# Substitutions in a minibinder against an MmcQ/YjbR family protein

The target, an MmcQ/YjbR family DNA-binding protein from Polyangiaceae: MQGPGGILERFRAICMSLPEATEVLAWGHPTFRVKDKIFAGIGGKNGVWSFGVKTTLEMQAGLVATDPRFTIAKYVGKHGWVDVRIDEQKDGPVDWNEVRALVVGSYKMIAPKALASRVED

The starting 68-residue minibinder: SKEFEELSKEAMELLAPKLPEDWHEYRPAFMYTVNAVADYEQGELEEEDEKTAIEFFKEMIAIVKAEQ

In silico complex, binder last:
């Protein structure tokens, strides 16, 4: 379990900073939603975390092809969802600017235009 | 459509027992399904996207059943 300022808490802070974001637990794991649609989810196991976000299909393909931290979901890869590994022992310190960019990108694809337009890249 | 409603329900029923033990593997399917159902219920799921969701549910159901 991460203490204050840990991976889950920082990820939550990014998601909850977005307009009308809510957090809903699914099977004990946080999902972050806007207008009842999920734009990000995160879970941890044995000190390793991963989060899921939506990207364009082109971006999904490029990330998975060049970076082993990104994987295409077994059952929904055709729809832009990617899983992103967070494992500081394996990958080094988390790049929180990158995490924010991925979360914001997902939010803007999912949220109504009026809310999405209020969010700076 | 009635087909979307039946398939999305079956998909979620098959996902539910997988999520507690294999969250990371099934999270993307769960997240997609939640969003497709939300769009459908809100009248925001376009015809082509509904067709895509139906095909996704069929594929997922078949794969999960084959693993049982």
């Amino acid at each position: 379990m991460q203490g204050p300022g840990g991976i889950l808490e920082r990820f939550r802070a990014i998601c909850m900073s977005l307009p009308e974001a809510t957090e809903v637990l699914a099977w004990g794991h946080p999902t972050f939603r806007v207008k009842d649609k999920i734009f990000a989810g995160i879970g941890g196991k044995n000190g390793v975390w991963s989060f899921g976000v939506k990207t364009t299909l082109e971006m999904q393909a490029g990330l998975v092809a060049t970076d082993p931290r990104f994987t295409i979901a077994k059952y929904v890869g055709k729809h832009g969802w990617v899983d992103v590994r967070i494992d500081e022992q394996k990958d080094g310190p988390v790049d929180w600017n990158e995490v924010r960019a991925l979360v914001v990108g997902s939010y803007k694809m999912i949220a109504p235009k009026a809310l999405a337009s209020r969010v700076e890249d | 459509s009635k087909e979307f409603e039946e398939l999305s329900k079956e998909a979620m029923e098959l996902l539910a027992p997988k999520l507690p033990e294999d969250w990371h593997e099934y999270r993307p399917a769960f997240m997609y399904t939640v969003n497709a159902v939300a769009d459908y219920e809100q009248g925001e799921l376009e015809e082509e996207d509904e067709k895509t969701a139906i095909e996704f549910f069929k594929e997922m159901i078949a794969i999960v059943k084959a693993e049982q």

The binder's second helix lies across target strands bearing Ile38, Ser50, Trp81 and Asp83. Its first helix meets the target loop at Trp27, and its third meets the loop at Tyr75 and Val76. Nothing here is assayed; all structures and effects on binding are a model's predictions.

Each candidate alters the baseline, the best binder so far.

## Asparagine in place of His24, valine of Pro28, leucine of Phe30 and Ala38

Is complex formation predicted to be favoured or disfavoured? Disfavoured.

The binder shifts. Leu30 meets target Trp27 instead of Ala26 and Ile38, position 24 releases target Ser50, and the binder's unchanged Arg27 loses its salt bridge to target Asp83. No single substitution can be blamed.

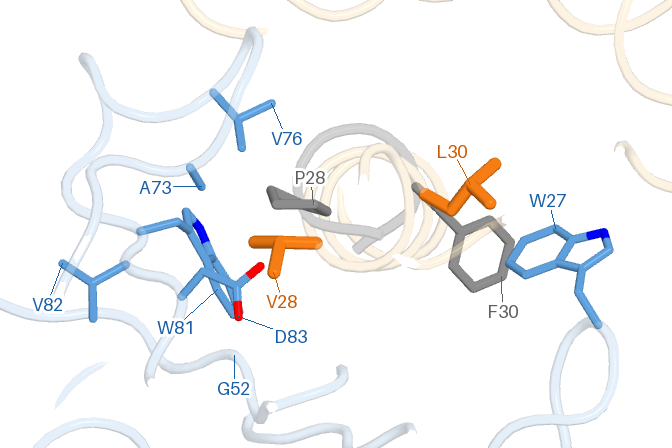
Valine in place of Pro28 and leucine of Phe30, with old side chains gray, new ones orange, and target residues including Trp27 and Trp81 blue. Here and below, any dashes link polar atoms that lie close in one sampled model; some don't hold up in repeat predictions, and the text doesn't count them.

## Proline in place of His24, tyrosine of Phe30

Does this pair favour or disfavour binding? It favours predicted binding, and becomes the baseline.

Tyr30 keeps the ring's contacts with target Ala26 and Ile38, and its hydroxyl adds a hydrogen bond to target Arg33. Pro24 gives up a hydrogen bond to target Ser50, but proline often suits a helix's first turn. Either could contribute.

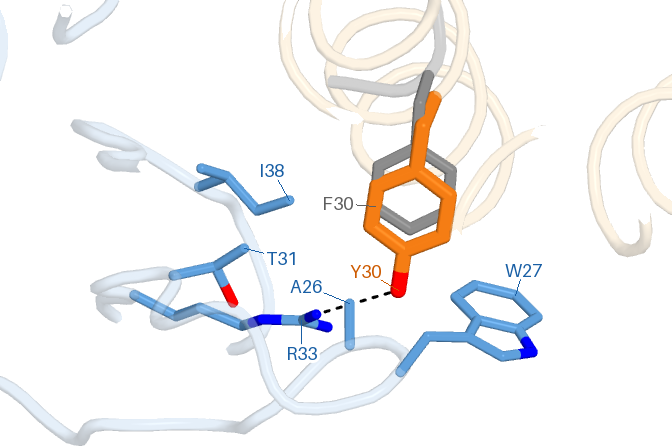
Tyrosine in place of Phe30, with target Ala26, Arg33 and Ile38.

## Glutamate in place of Asp22, leucine of Ala38, glutamine of Glu44, histidine of Phe56

This candidate and the baseline bind about equally: true or false? False; it is predicted to bind worse.

His56 keeps target Val76 but loses Tyr75, perhaps because a smaller, polar ring covers that patch poorly. Position 22 loses its salt bridge to target Lys45, while Leu38 reaches no new partner.

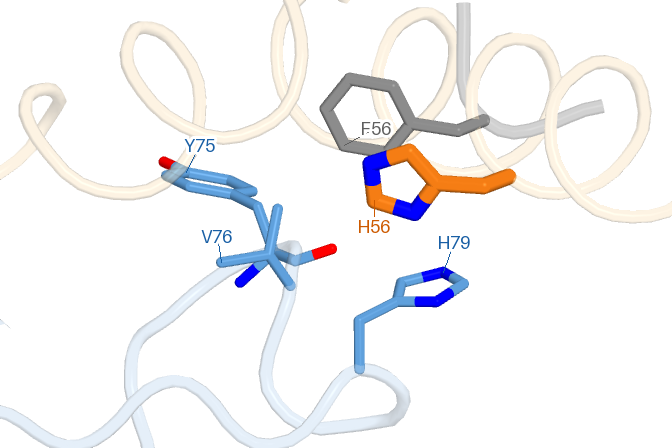
Histidine in place of Phe56, with target Tyr75, Val76 and His79.

## Threonine in place of Arg27, valine of Pro28

Is the modelled complex favoured or disfavoured by this pair? Strongly disfavoured.

Arg27 hydrogen-bonds to target Ser50, lies against Gly41 and Phe51, and pairs with Asp83. Threonine appears too short to replace that network, although Val28, meeting target His79 and Trp81 instead of Ala73, may share responsibility.

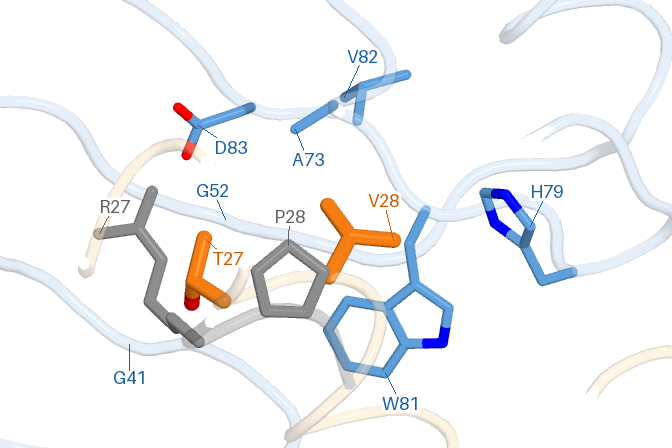
Threonine in place of Arg27 and valine of Pro28, with target Trp81 and Asp83.

## Phenylalanine in place of Ala29, aspartate of Tyr30 and Gln42, tryptophan of Phe56

Do these substitutions help or hinder binding? They greatly hinder predicted binding.

The binder cannot be placed reliably, so there are no new contacts to interpret. Replacing an aromatic ring with a charge beside target Ala26 and Ile38 is one plausible cause.

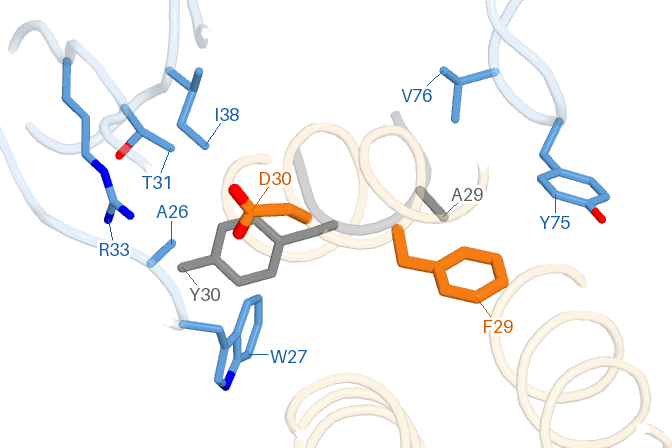
Aspartate in place of Tyr30 and phenylalanine of Ala29, with target Arg33, Ile38 and Tyr75.

## Glutamine in place of Glu21, histidine of Tyr30

Is it true that binding stays about the same? No; it is predicted to be far worse.

His30 touches target Trp27 but loses Ala26, Ile38 and the bond to Arg33. Since the binder's Glu21 only grazes the target, losing tyrosine is the likelier cause.

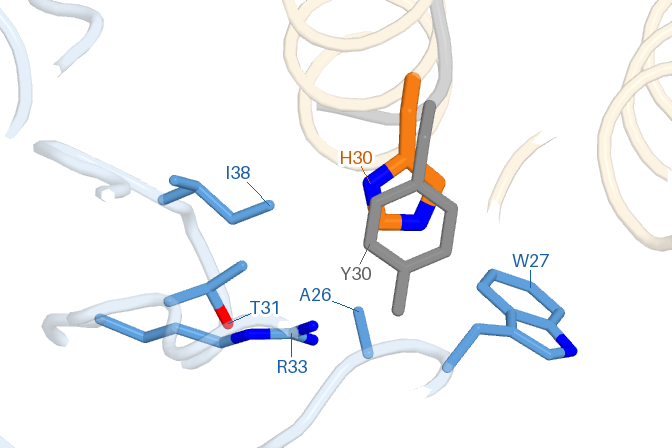
Histidine in place of Tyr30, with target Trp27, Arg33 and Ile38.

## Glycine in place of Pro28, valine of Ala38, lysine of Glu41, aspartate of Glu67

Is complex formation expected to be favoured or disfavoured? Favoured, and all four substitutions enter the baseline.

Val38 offers target Asp36 and Lys37 a larger side chain. Gly28 gives up target Ala73 but may let the helix settle, as binder Glu25 gains a hydrogen bond to target Tyr75. Lys41 and Asp67 have no lasting partners, and the contacts do not show which substitution matters.

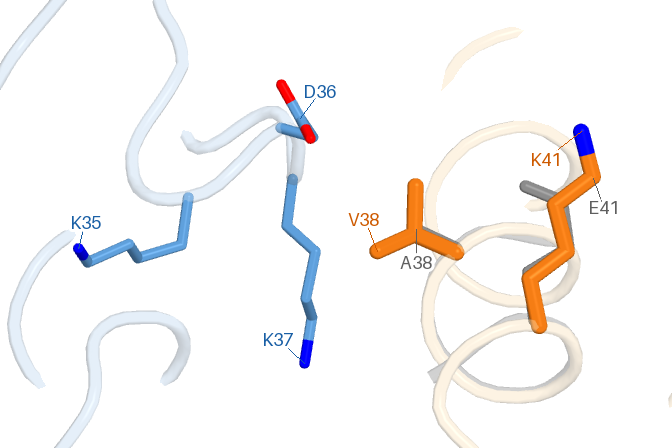
Valine in place of Ala38 and lysine of Glu41, with target Lys35, Asp36 and Lys37.

## Phenylalanine in place of Asp22, alanine of Pro24, glutamine of Glu25, leucine of Met31

Does this set favour or disfavour binding? It disfavours predicted binding.

Leu31 retains target Ile38 and Trp81 but misses Gly52, which the longer, unbranched methionine reaches. Neutral residues at 22 and 25 also forfeit salt bridges to target Lys45 and Lys74, so the cost may be shared.

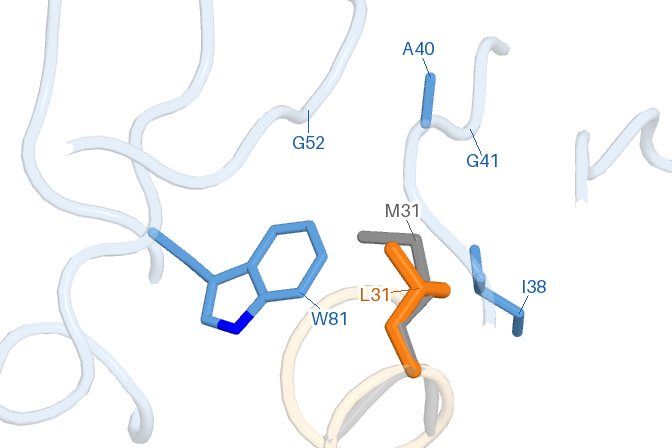
Leucine in place of Met31, with target Ile38, Gly52 and Trp81.

## Isoleucine in place of Leu19, alanine of Pro24, arginine of Gly28, leucine of Ala29

This candidate roughly matches the baseline: true or false? False; its computed binding is far worse.

Arg28 gains a salt bridge to target Asp83, yet binder positions 19 and 20 lose their backbone hydrogen bonds to target His29. Added bulk at 28 and 29 may disturb how the binder sits.

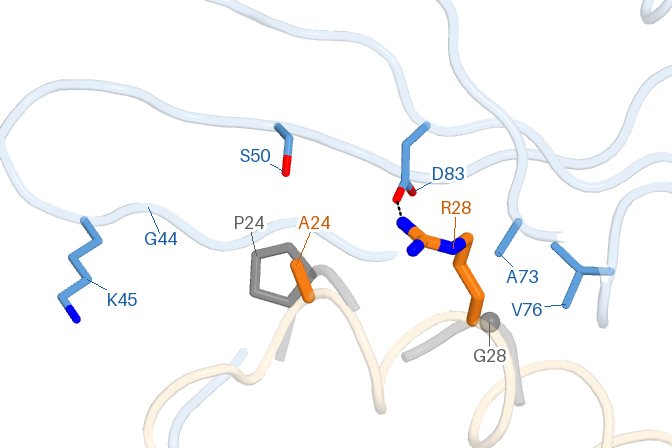
Arginine in place of Gly28 and alanine of Pro24, with target Lys45, Ala73 and Asp83.

## Glutamine in place of Pro24, phenylalanine of Tyr26

Is complex formation favoured or disfavoured? Neither; the prediction is about the same, and the baseline stays.

Gln24 trades contact with target Gly44 and Lys45 for a hydrogen bond to Ser50. Phe26 still rests against target Tyr75, suggesting that the hydroxyl at 26 is dispensable.

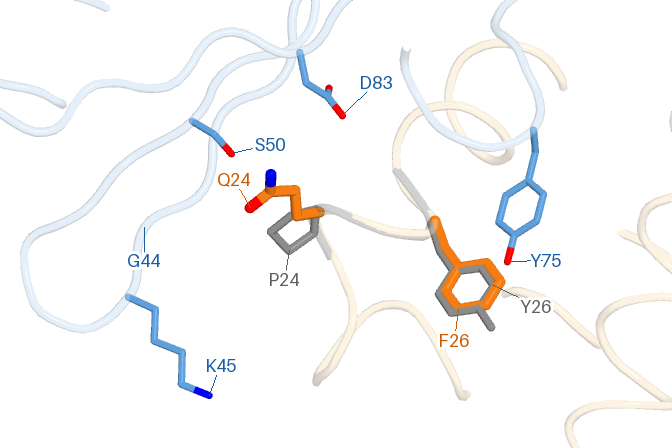
Glutamine in place of Pro24 and phenylalanine of Tyr26, with target Ser50 and Tyr75.

## Lysine in place of Pro20, methionine of Arg27, valine of Thr33, alanine of Val38

Do these substitutions strengthen or weaken predicted binding? They weaken it.

Met27 touches target Gly41 but cannot reproduce arginine's bonds to Ser50 and Asp83, probably the main loss. Lys20 also drops a backbone bond to target His29, while Ala38 keeps valine's partners.

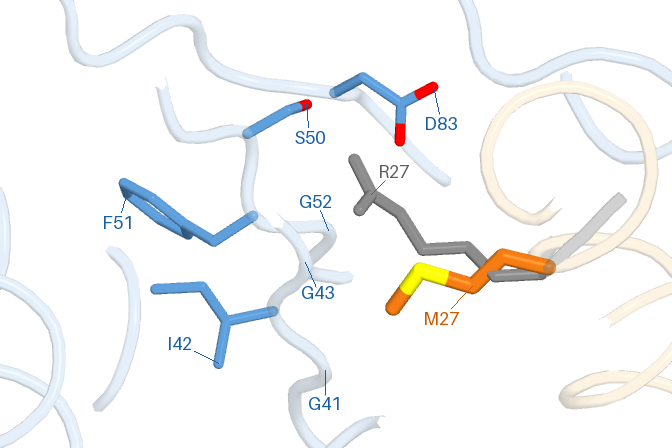
Methionine in place of Arg27, with target Gly41, Ser50 and Asp83.

## Valine in place of Pro24, leucine of Tyr26, alanine of Gly28, tyrosine of Phe56

True or false: this candidate binds about as well as the baseline? False; it is expected to bind worse.

Tyr56 exchanges target Tyr75 for His79, and Val24 only brushes target Gly44 and Lys45. Leu26 keeps its partner and Ala28 makes only glancing contact. No single cause stands out.

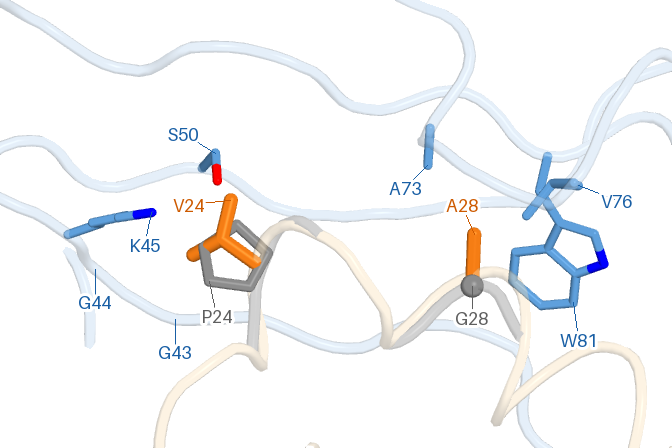
Valine in place of Pro24 and alanine of Gly28, with target Gly44, Lys45 and Val76.

## Alanine in place of Arg27, lysine of Ala29, phenylalanine of Tyr30, asparagine of Thr52

Is the modelled complex favoured or disfavoured here? Disfavoured.

Ala27 loses the bonds to target Ser50 and Asp83, and Phe30 lacks the hydroxyl for target Arg33. A new hydrogen bond from Lys29 to the backbone of target Lys74 apparently cannot compensate.

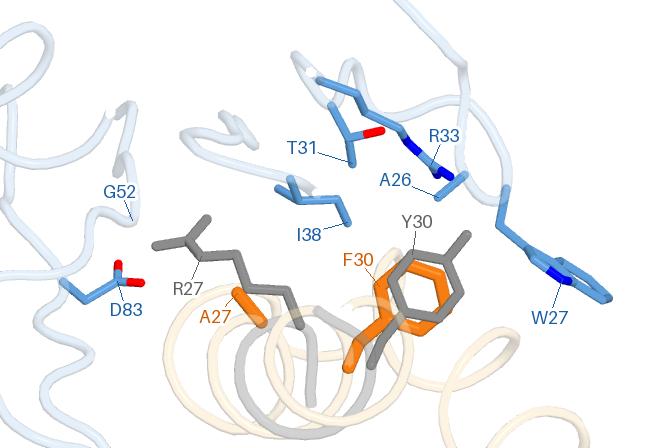
Phenylalanine in place of Tyr30 and alanine of Arg27, with target Arg33, Ile38 and Asp83.

## Isoleucine in place of Leu19, serine of Glu25, histidine of Tyr32, leucine of Phe56

Does this combination favour or disfavour binding? It disfavours computed binding.

His32 adds a hydrogen bond to target Trp81. However, Ser25 loses the bonds to target Lys74 and Tyr75, Leu56 leaves that same tyrosine, and Ile19 loses its backbone bond to target His29. These losses seem to outweigh the gain.

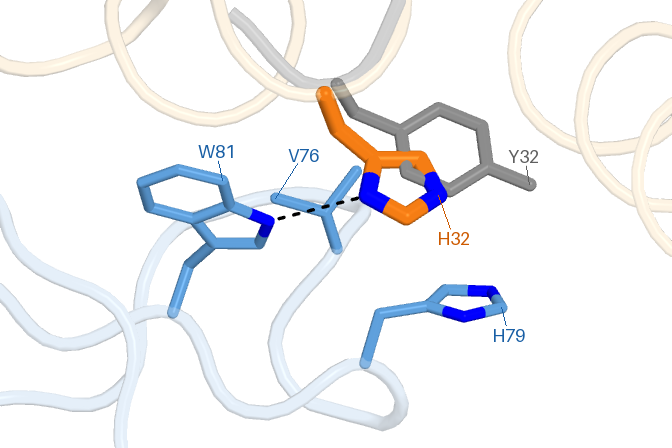
Histidine in place of Tyr32, with target Val76, His79 and Trp81.

## Glutamate in place of Pro24, leucine of Val34

Candidate and baseline bind about equally: true or false? True in the prediction, so the baseline stays.

Leu34 meets target Ile38 as valine does, and Glu24 only skims the surface. The salt bridge from binder Asp22 to target Lys45 disappears without evident cost, suggesting that it matters little.

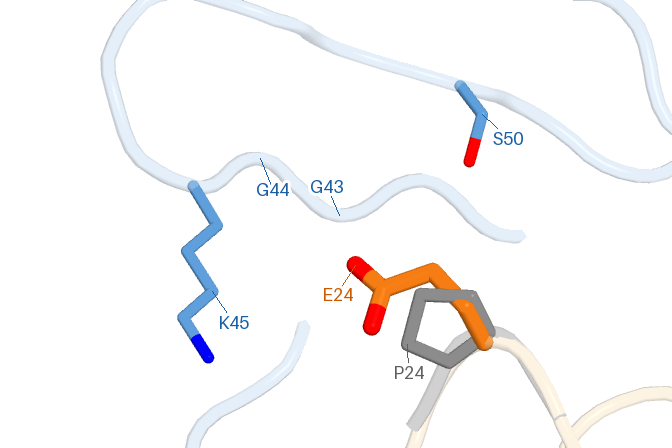
Glutamate in place of Pro24, with target Gly44, Lys45 and Ser50.

## Valine in place of Ala29, histidine of Tyr30, glutamine of Tyr32, glutamate of Asp39

Is complex formation predicted to be favoured or disfavoured? Strongly disfavoured.

His30 keeps target Ala26 but loses Trp27, Ile38 and Arg33. Gln32 adds hydrogen bonds to target His79 and Trp81, and Glu39 preserves the salt bridge to target Lys37, so suspicion again falls on histidine at 30.

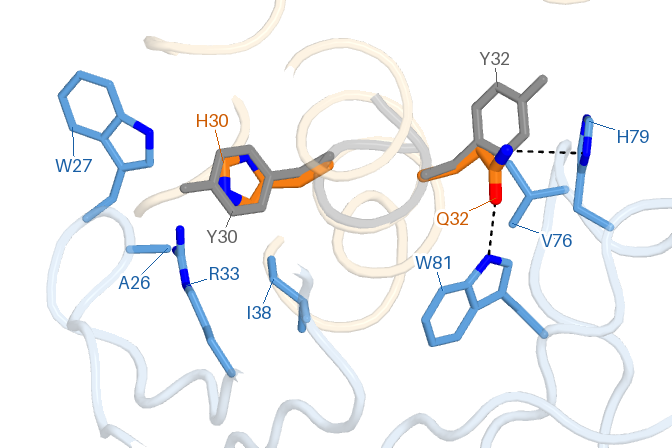
Histidine in place of Tyr30 and glutamine of Tyr32, with target Arg33, Ile38 and Trp81.

## Glutamine in place of Asp22, aspartate of Glu25, valine of Arg27, leucine of Ile63

Does this set help or hinder binding? It greatly hinders predicted binding.

Val27 cannot bond to target Ser50 or Asp83. Asp25 keeps its charge but seems too short to hold target Lys74 and Tyr75. Gln22 releases target Lys45, while Leu63 keeps its contact.

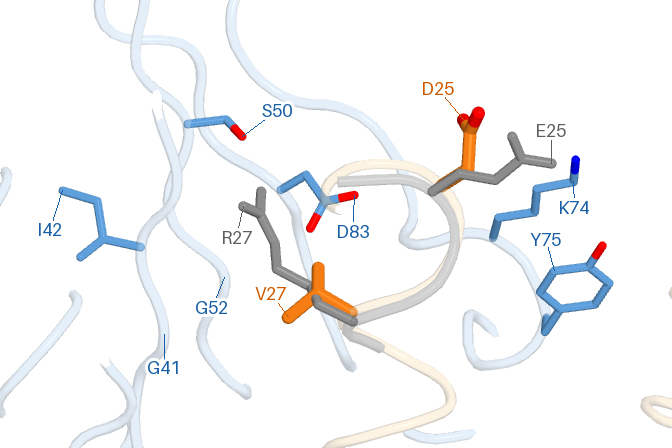
Valine in place of Arg27 and aspartate of Glu25, with target Ser50, Lys74 and Asp83.

## Methionine in place of Arg27, lysine of Ala29

Is it true that this pair leaves binding about the same? No; modelled binding is far worse.

Met27 lies along target Gly41, Phe51 and Gly52, and Lys29 bonds to the backbone of target Lys74. Filling the space apparently cannot replace arginine's polar bonds, though lysine may carry its own cost.

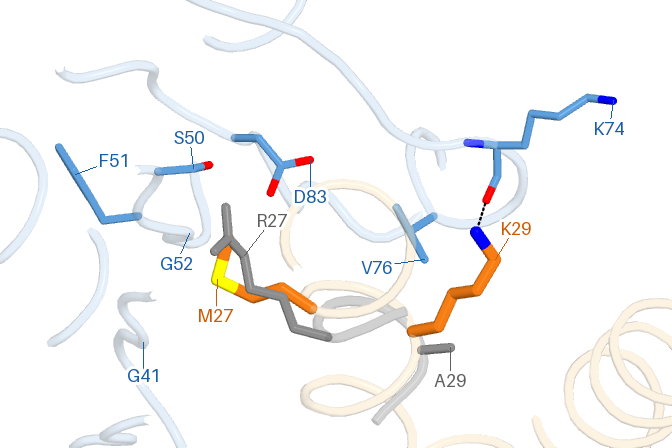
Methionine in place of Arg27 and lysine of Ala29, with target Phe51, Lys74 and Asp83.

## What this target wants from a binder

The best design overall: SKEFEELSKEAMELLAPKLPEDWPEYRGAYMYTVNAVVDYKQGELEEEDEKTAIEFFKEMIAIVKADQ

It carries Pro24, Gly28, Tyr30, Val38, Lys41 and Asp67. Its interface is confidently modelled, and it is predicted to bind far better than the start.

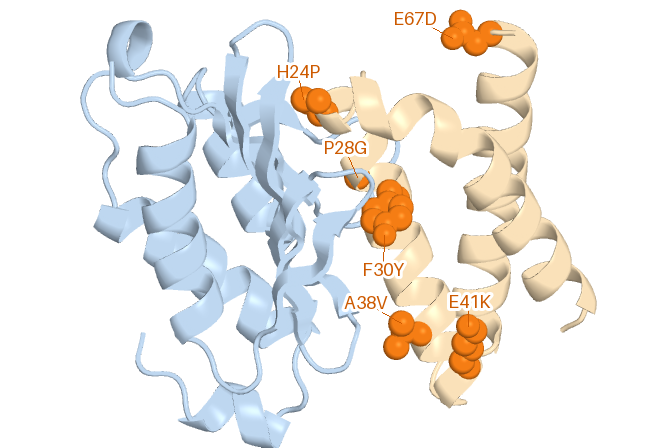
The whole final complex, with the target pale blue, the binder pale orange, and side chains that differ from the start as orange spheres.

Because substitutions always come in groups, individual preferences are inferred. The predictions most clearly favour arginine at binder position 27, joining target Ser50 and Asp83, and tyrosine at 30, covering target Ala26, Trp27 and Ile38 while bonding to Arg33. Every candidate that replaces either fares worse.

More tentatively, they favour the binder's Leu19 beside target Trp27, Glu25 reaching target Lys74, Met31 between target Ile38 and Trp81, and Phe56 against target Tyr75 and Val76. Glycine at 28 and valine at 38 appear suitable, while positions 24, 26 and 34 tolerate some variation.

The predictions argue against short or uncharged residues at 27, histidine or aspartate at 30, and added bulk at 28 and 29, even when a candidate gains new contacts.